# Side-chain recognition between a minibinder and a DUF1330 protein

The target was a DUF1330 domain-containing protein from Pseudomonadota: MAAYFIAHGTLKDPKKMEEYVAKSGPIFAEHGGHFLTVGEVKTVLTGSHGHKRTAIFVFPDVASAEACYNSEAYRALWPLRHEAGDFDFIVMEEYGTAARKLHEDSDHAE

The starting design was a 90-residue minibinder: SALAEVRRRLRRFLARFVETHRGTLDAIDSGAASAAEQRRFIYTLMAALYGFLFSLPEDSPEIVGLVEGAISEVIEAHPRLKRQYERMRQ

Backbone model:
Amino acid sequence: MAAYFIAHGTLKDPKKMEEYVAKSGPIFAEHGGHFLTVGEVKTVLTGSHGHKRTAIFVFPDVASAEACYNSEAYRALWPLRHEAGDFDFIVMEEYGTAARKLHEDSDHAE
Amino acid sequence: SALAEVRRRLRRFLARFVETHRGTLDAIDSGAASAAEQRRFIYTLMAALYGFLFSLPEDSPEIVGLVEGAISEVIEAHPRLKRQYERMRQ
């Protein structure tokens, strides 16, 4: 089942953030993670998570996402990440709903 | 001026990215890189360039356009990478 690595972030140091994103990308890719989307919070309709931006990566499964985060290569970046910004990370396991599978079948039917 | 500053930062970021990954790009260009290695590079490229947006105090459609243009520039400069990218979009 696909896993979504959801990164809510707040910028602290732009130059450190440039360095962090350049160095973390290869590590995510090595573990089968790929960029899905990034966006800016425009409106909080209810509730709160406090961050202005969210990035989402897709991994083959939860184990791959956890292995990426806990890898020696990524752990080496934790101090840089902390200097670059404040982050809340979660890993969400997708249930593989019929709606998503219907969309995927439509893309392949042609 | 704010857009010009972003453009300067993006160009420096892209130049450093290409230099860091020159070995991988050379392997792709020579045909030595596997399909899996090429896919990983494309994911790395997208993560880095869209991730660059996190380094900005603000973004805009124009800034996103610069980032997407930078991604396209790298892909278009490397014919084997472009073919791999086209396969991934199918």

The site combined a helical stretch of the target, from P14 to E30, with strand residues including F35, V38, R53, A55, F57 and F87. Much of this surface was nonpolar, with charges at E18, E30, E40 and R53. The binder met it through helix 2, the following loop and part of helix 1.

Every structure and every verdict on binding here came from computation, not from experiment. Each mutant was compared with its parent, the best design at that point, and all mutations were in the binder.

## 1. Y50Q

Y50, in helix 2, rested against the target's strand residues F35 and V38. With glutamine in its place, the mutant ranked far worse. No reliable complex could be modelled, so the reason is an inference: a flexible polar amide probably could not cover this nonpolar patch as the ring had.

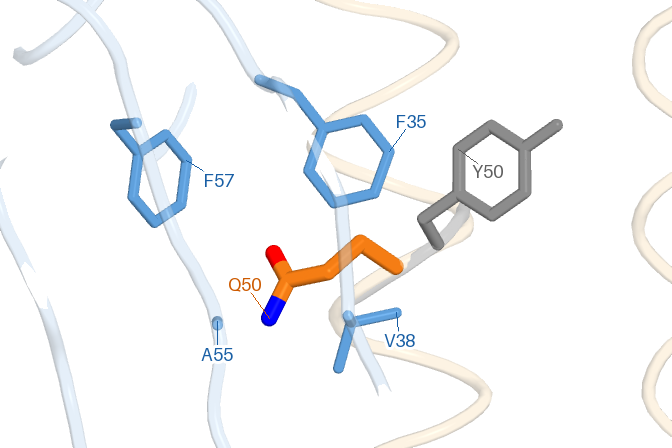
Y50Q, with the old side chain in gray, the new one in orange, and target F35, V38, A55 and F57 in blue. Each close-up shows one of several predicted models, with close polar atoms joined by dashes; the discussion ignores those that don't recur across predictions.

## 2. Y50W+E58K

The tyrosine on target F35 and V38 became tryptophan, while loop residue E58, which grazed target R53, became lysine. The pair was predicted to be neutral, and the parent was retained. W50 covered the same residues and K58 remained peripheral, suggesting that another large aromatic ring could serve at position 50.

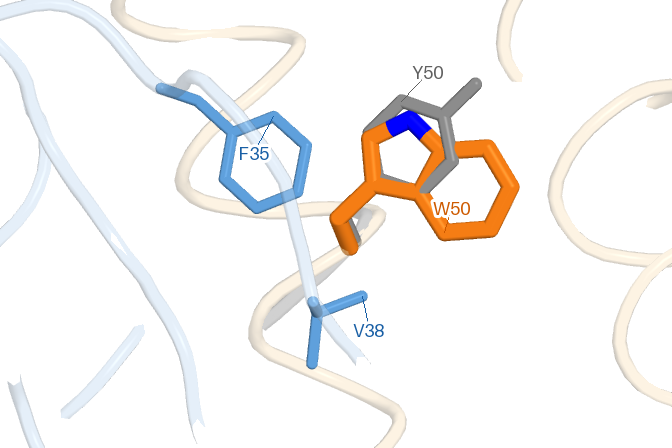
Y50W beside target F35 and V38.

## 3. Y50V

Valine replaced the Y50 ring that lay on target F35 and V38. This was predicted to be strongly deleterious, and the binder could not be placed with confidence. Taken with glutamine and tryptophan, the result suggested that the patch needed a broad aromatic surface, and that hydrophobicity alone was insufficient.

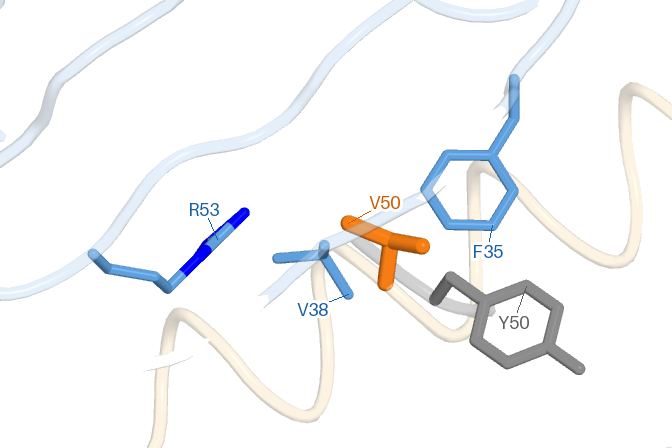
Y50V with target F35, V38 and R53.

## 4. S55T

S55, at the end of helix 2, fitted against target P14, M17 and E18. Threonine ranked worse. It retained M17 and E18 but lost P14, and binder F13 lost its contact with target V21. The added, branching methyl group may have been awkward in a closely fitted spot.

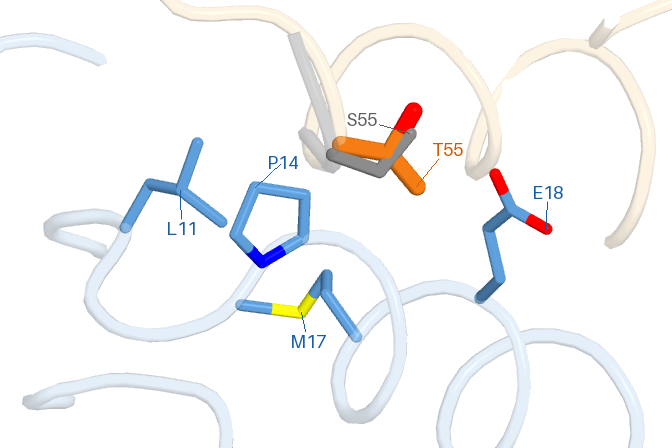
S55T among target L11, P14, M17 and E18.

## 5. Y43L+F52H

Two aromatic residues of helix 2 changed together: Y43, which leaned on target H34, and F52, which lay against target E18. The combination was predicted to impair binding severely, and it yielded no dependable model of the complex. Losing the ring at 43, adding polarity at 52, or both could have been responsible.

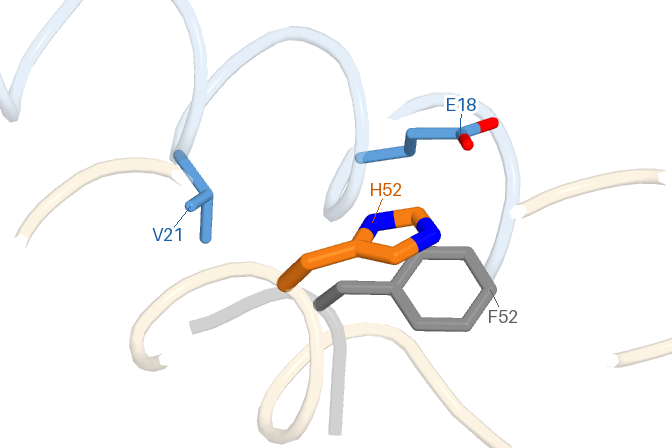
F52H near target E18 and V21.

## 6. A48T+D59V

A48 in helix 2 only brushed target V21, while D59 in the loop sat close to the like-charged target E40. The mutant with threonine and valine ranked better and became the parent.

T48 lightly touched target V21, A22 and G25, and V59 grazed target R53. Binder F54 and P57 gained backbone hydrogen bonds to that arginine, although binder F13 lost target V21. Relief of charge repulsion and a better-seated loop were plausible causes, but neither mutation was tested alone.

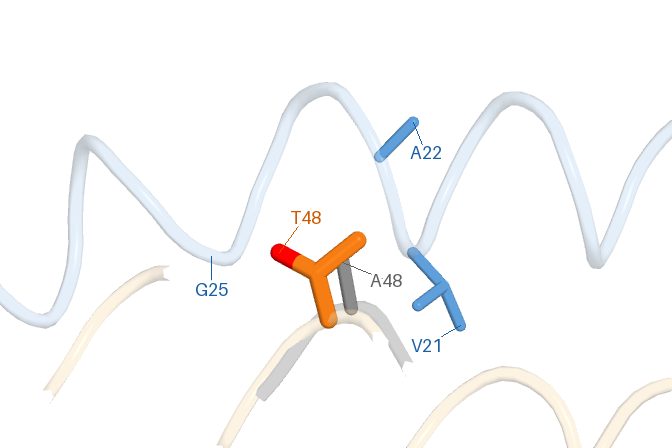
A48T facing target V21, A22 and G25.

## 7. E58D

Loop residue E58, in marginal contact with target R53, was shortened to aspartate. The ranking hardly moved, and the parent stood. D58 was just as marginal, and binder A47 lost its contact with target F57 without evident cost. As with the earlier lysine, position 58 appeared to contribute little.

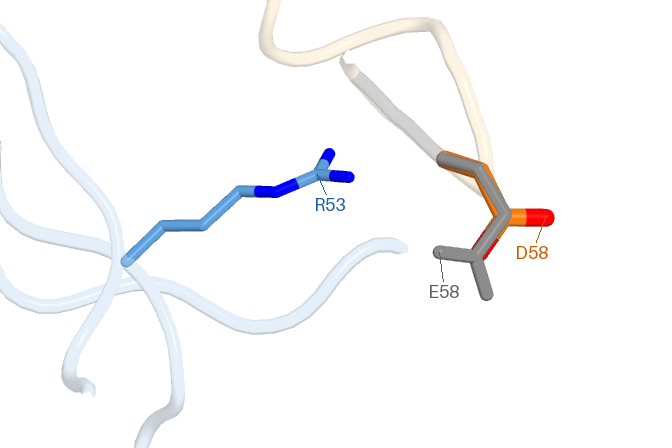
E58D next to target R53.

## 8. L53F

Binder L53, in helix 2, made a backbone hydrogen bond to target R53. Phenylalanine here was predicted to be beneficial and was carried forward.

F53 kept that bond and added side-chain contact with target V38. Elsewhere, binder R40 settled against target E30, while binder F54 lost its hydrogen bond to target R53 and binder S55 drew away from target E18. The larger ring probably paid for those losses by covering more of the nonpolar strand surface.

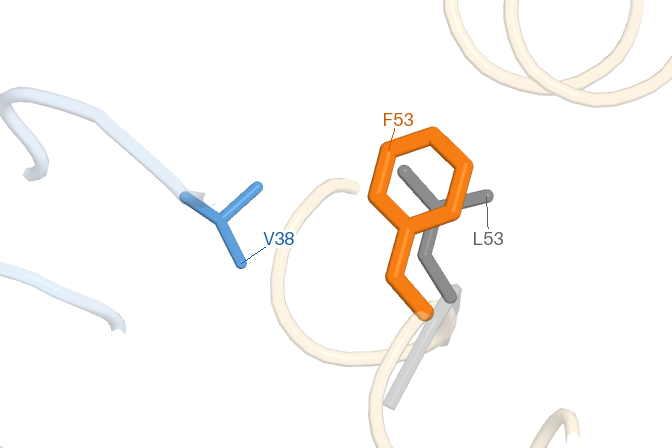
L53F alongside target V38.

## 9. R9M

R9 in helix 1 formed a salt bridge with target E18. Its replacement by methionine was predicted to impair binding. M9 scarcely reached E18, and binder S55 lost contact with target P14. Methionine is long and flexible but uncharged, so the missing ion pair was the likeliest cause.

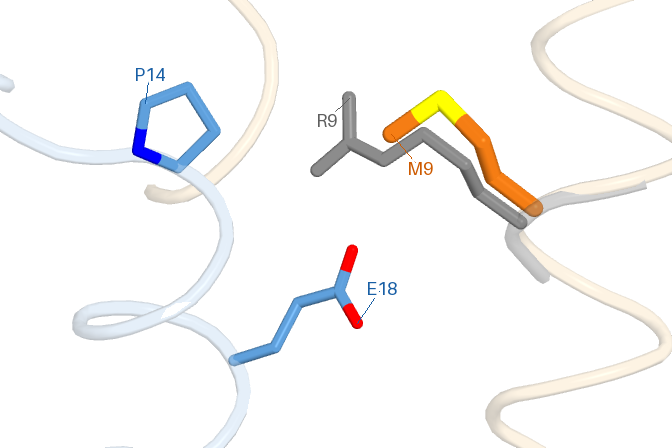
R9M with target P14 and E18.

## 10. L56F

Loop residue L56, whose backbone hydrogen-bonded to target R53, became phenylalanine. The mutant ranked worse. The hydrogen bond survived and binder P57 gained contact with target L11, while binder R40 no longer lay against target E30. These changes did not clearly explain the decline.

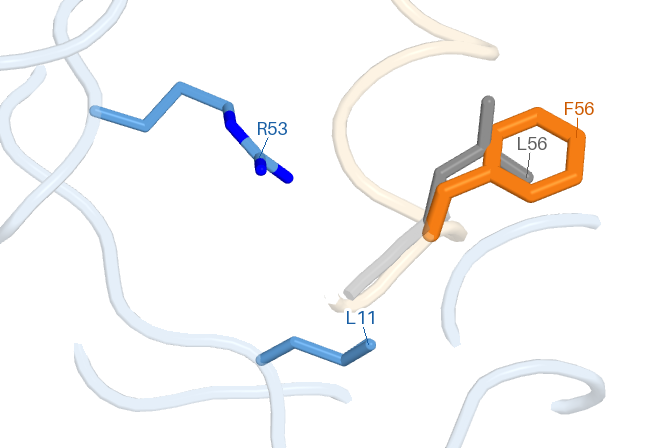
L56F near target L11 and R53.

## 11. H21F

H21 in helix 1 lay just within reach of target P26. A change to phenylalanine was predicted to be neutral and was not kept. F21 sat more fully on the proline, and binder S55 exchanged target P14 for E18, while binder R40 eased away from target E30. The gains and losses may have cancelled.

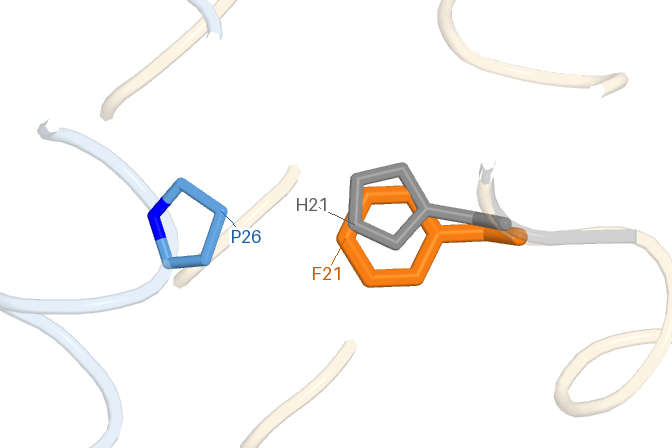
H21F opposite target P26.

## 12. F13N+S55R

Asparagine replaced F13, which contacted target E18 and A22 from helix 1, and arginine replaced S55, which nestled against target P14 and M17. This mutant ranked far worse, and no trustworthy bound arrangement emerged. Crowding at 55 would agree with the threonine result, but loss of the F13 ring could have mattered as much.

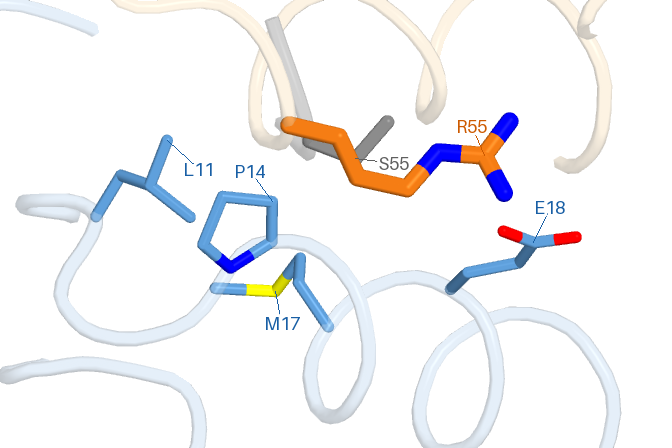
S55R among target L11, P14, M17 and E18.

## 13. F53R

Binder F53 covered target V38 and hydrogen-bonded through its backbone to target R53. Mutating it to arginine was predicted to be highly deleterious.

The backbone bond persisted, binder F54 regained its own bond to target R53, and binder S55 recovered target E18. However, binder positions 50 and 53 both lost target V38, and F54 lost target T54. A charged group probably suited this patch less than leucine or phenylalanine did, especially with the target's own arginine nearby.

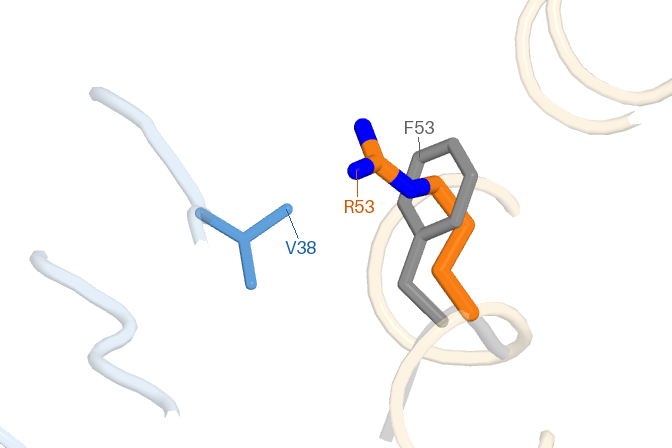
Binder mutation F53R beside target V38.

## 14. M46T

M46 in helix 2, which only skimmed target F35, became threonine. The mutant ranked level with the parent and was set aside. T46 also skimmed F35, suggesting a position at the rim of the interface. The salt bridge from binder R16 to target E18 disappeared without an apparent penalty.

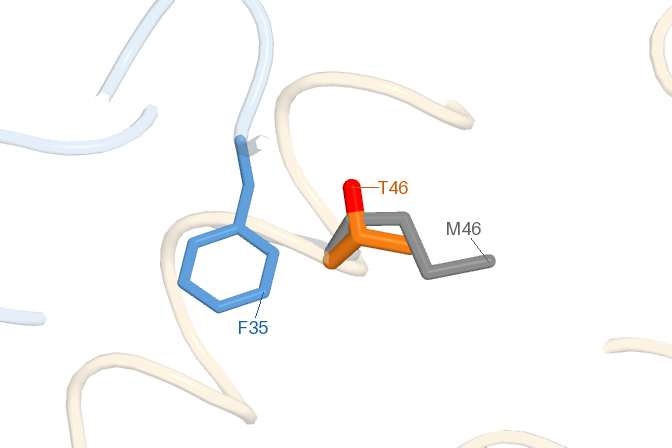
M46T near target F35.

## 15. Y43Q

Y43, the helix 2 residue resting on target H34, was changed to glutamine. Predicted binding was essentially unaltered, so tyrosine stayed. Q43 maintained the H34 contact, implying that a ring was unnecessary here. This cast some suspicion on F52H in mutant 5, although leucine at 43 need not behave like glutamine.

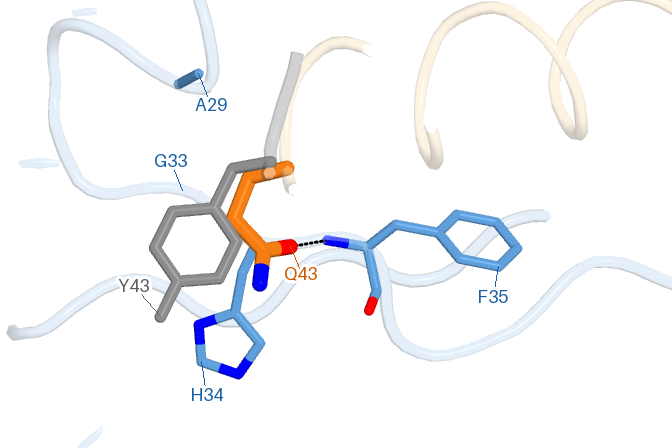
Y43Q with target A29, G33, H34 and F35.

## 16. A47N

A47 in helix 2 presented its methyl group to target F57. Asparagine was predicted to improve binding, and this mutant became the parent.

N47 kept the F57 contact, fitted against target G25, and hydrogen-bonded to the backbone of target G25, G33 and F35. Binder H21 and S55 gained contacts with target P26 and E18, respectively, while binder R40 lost its close fit to target E30. An amide can both donate and accept hydrogen bonds, and it probably satisfied backbone groups between the target's helix and strand that alanine could not.

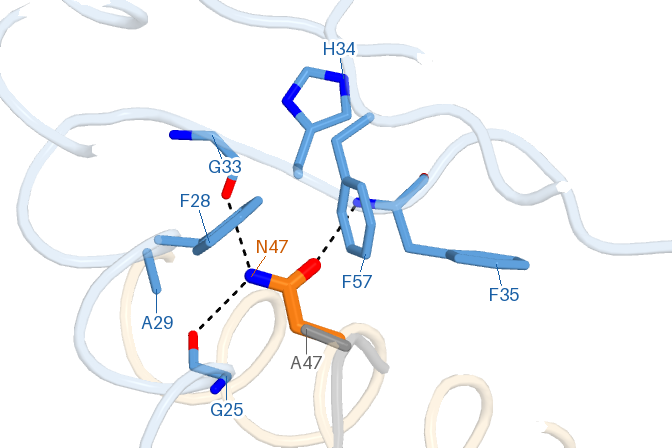
A47N amid target G25, G33, F35 and F57.

## 17. F13W+F54K

F13, lying on target E18, V21 and A22, became tryptophan. F54 in helix 2, enclosed by target G9, M17, V38, R53, A55 and F87, became lysine. Together they were predicted to be deleterious.

W13 kept its neighbours and added a hydrogen bond to the E18 backbone, whereas K54 touched only target M17 and V21. Binder T48 closed on target A22 and G25, but binder H21 and Y50 lost target P26 and V38, respectively. Removing the ring from a largely nonpolar pocket seemed the likelier cause, though the mutations were not separated.

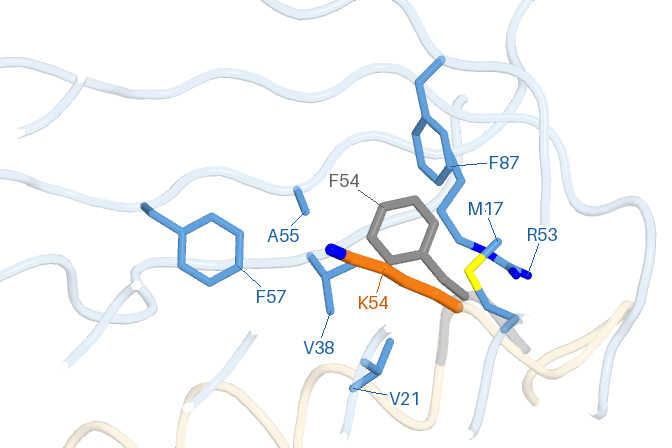
F54K with target M17, V21, V38, R53, A55 and F87.

## 18. R9K+R40L

Lysine replaced R9, the salt-bridge partner of target E18, and leucine replaced R40, which met target A29 from helix 2. The mutant ranked about the same and was not adopted.

K9 lay against E18 and preserved the salt bridge, and L40 contacted target A29 and E30. Binder H21 lost target P26, and binder Y50 lost target V38. Set beside R9M, this suggested that positive charge mattered more at position 9 than arginine's particular shape.

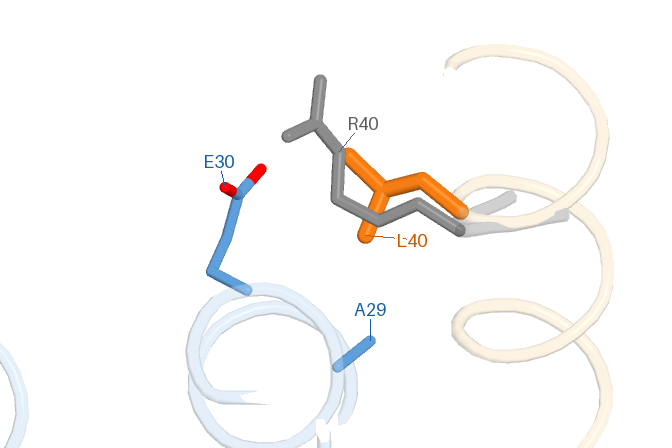
R40L beside target A29 and E30.

## The final design and what the target favors

The best design carried A47N+A48T+L53F+D59V, ranked far better than the start, and had a confidently predicted interface.

Its sequence was: SALAEVRRRLRRFLARFVETHRGTLDAIDSGAASAAEQRRFIYTLMNTLYGFFFSLPEVSPEIVGLVEGAISEVIEAHPRLKRQYERMRQ

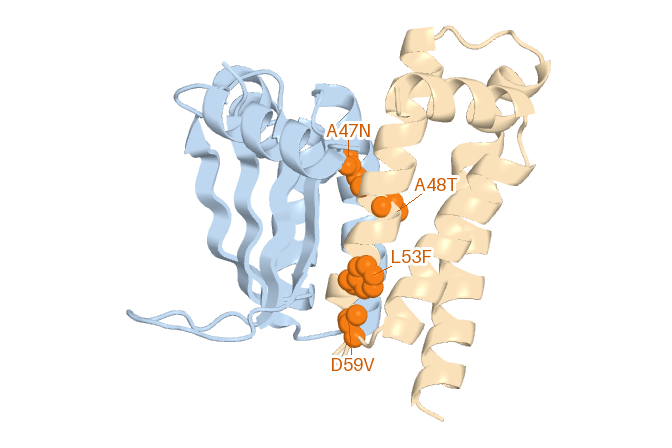
The final complex, with the target in pale blue, the binder in pale orange, and side chains that differ from the start as orange spheres.

The predictions favor an aromatic core on binder helix 2. Position 50 suits tyrosine, or probably tryptophan, over target F35 and V38, and phenylalanine at 53 extends that cover. Binder F54 appears to fill the pocket around target M17, A55 and F87, although it was changed only in a double mutant.

Around this core, the models favor asparagine at 47 to engage the target backbone, a positive side chain at 9 for target E18, and a small serine at 55. The backbones of binder residues 53, 56 and 57 are predicted to hold target R53. Threonine at 48 and valine at 59 are favored as a pair, which removes an acid from beside target E40. Binder positions 21, 40, 43, 46 and 58 each tolerated at least one substitution.

The predictions disfavor glutamine or valine at 50, arginine at 53, added bulk at 55, phenylalanine at 56 and loss of charge at 9. On the less direct evidence of double mutants, they also argue against polar replacements for binder F13, F52 and F54.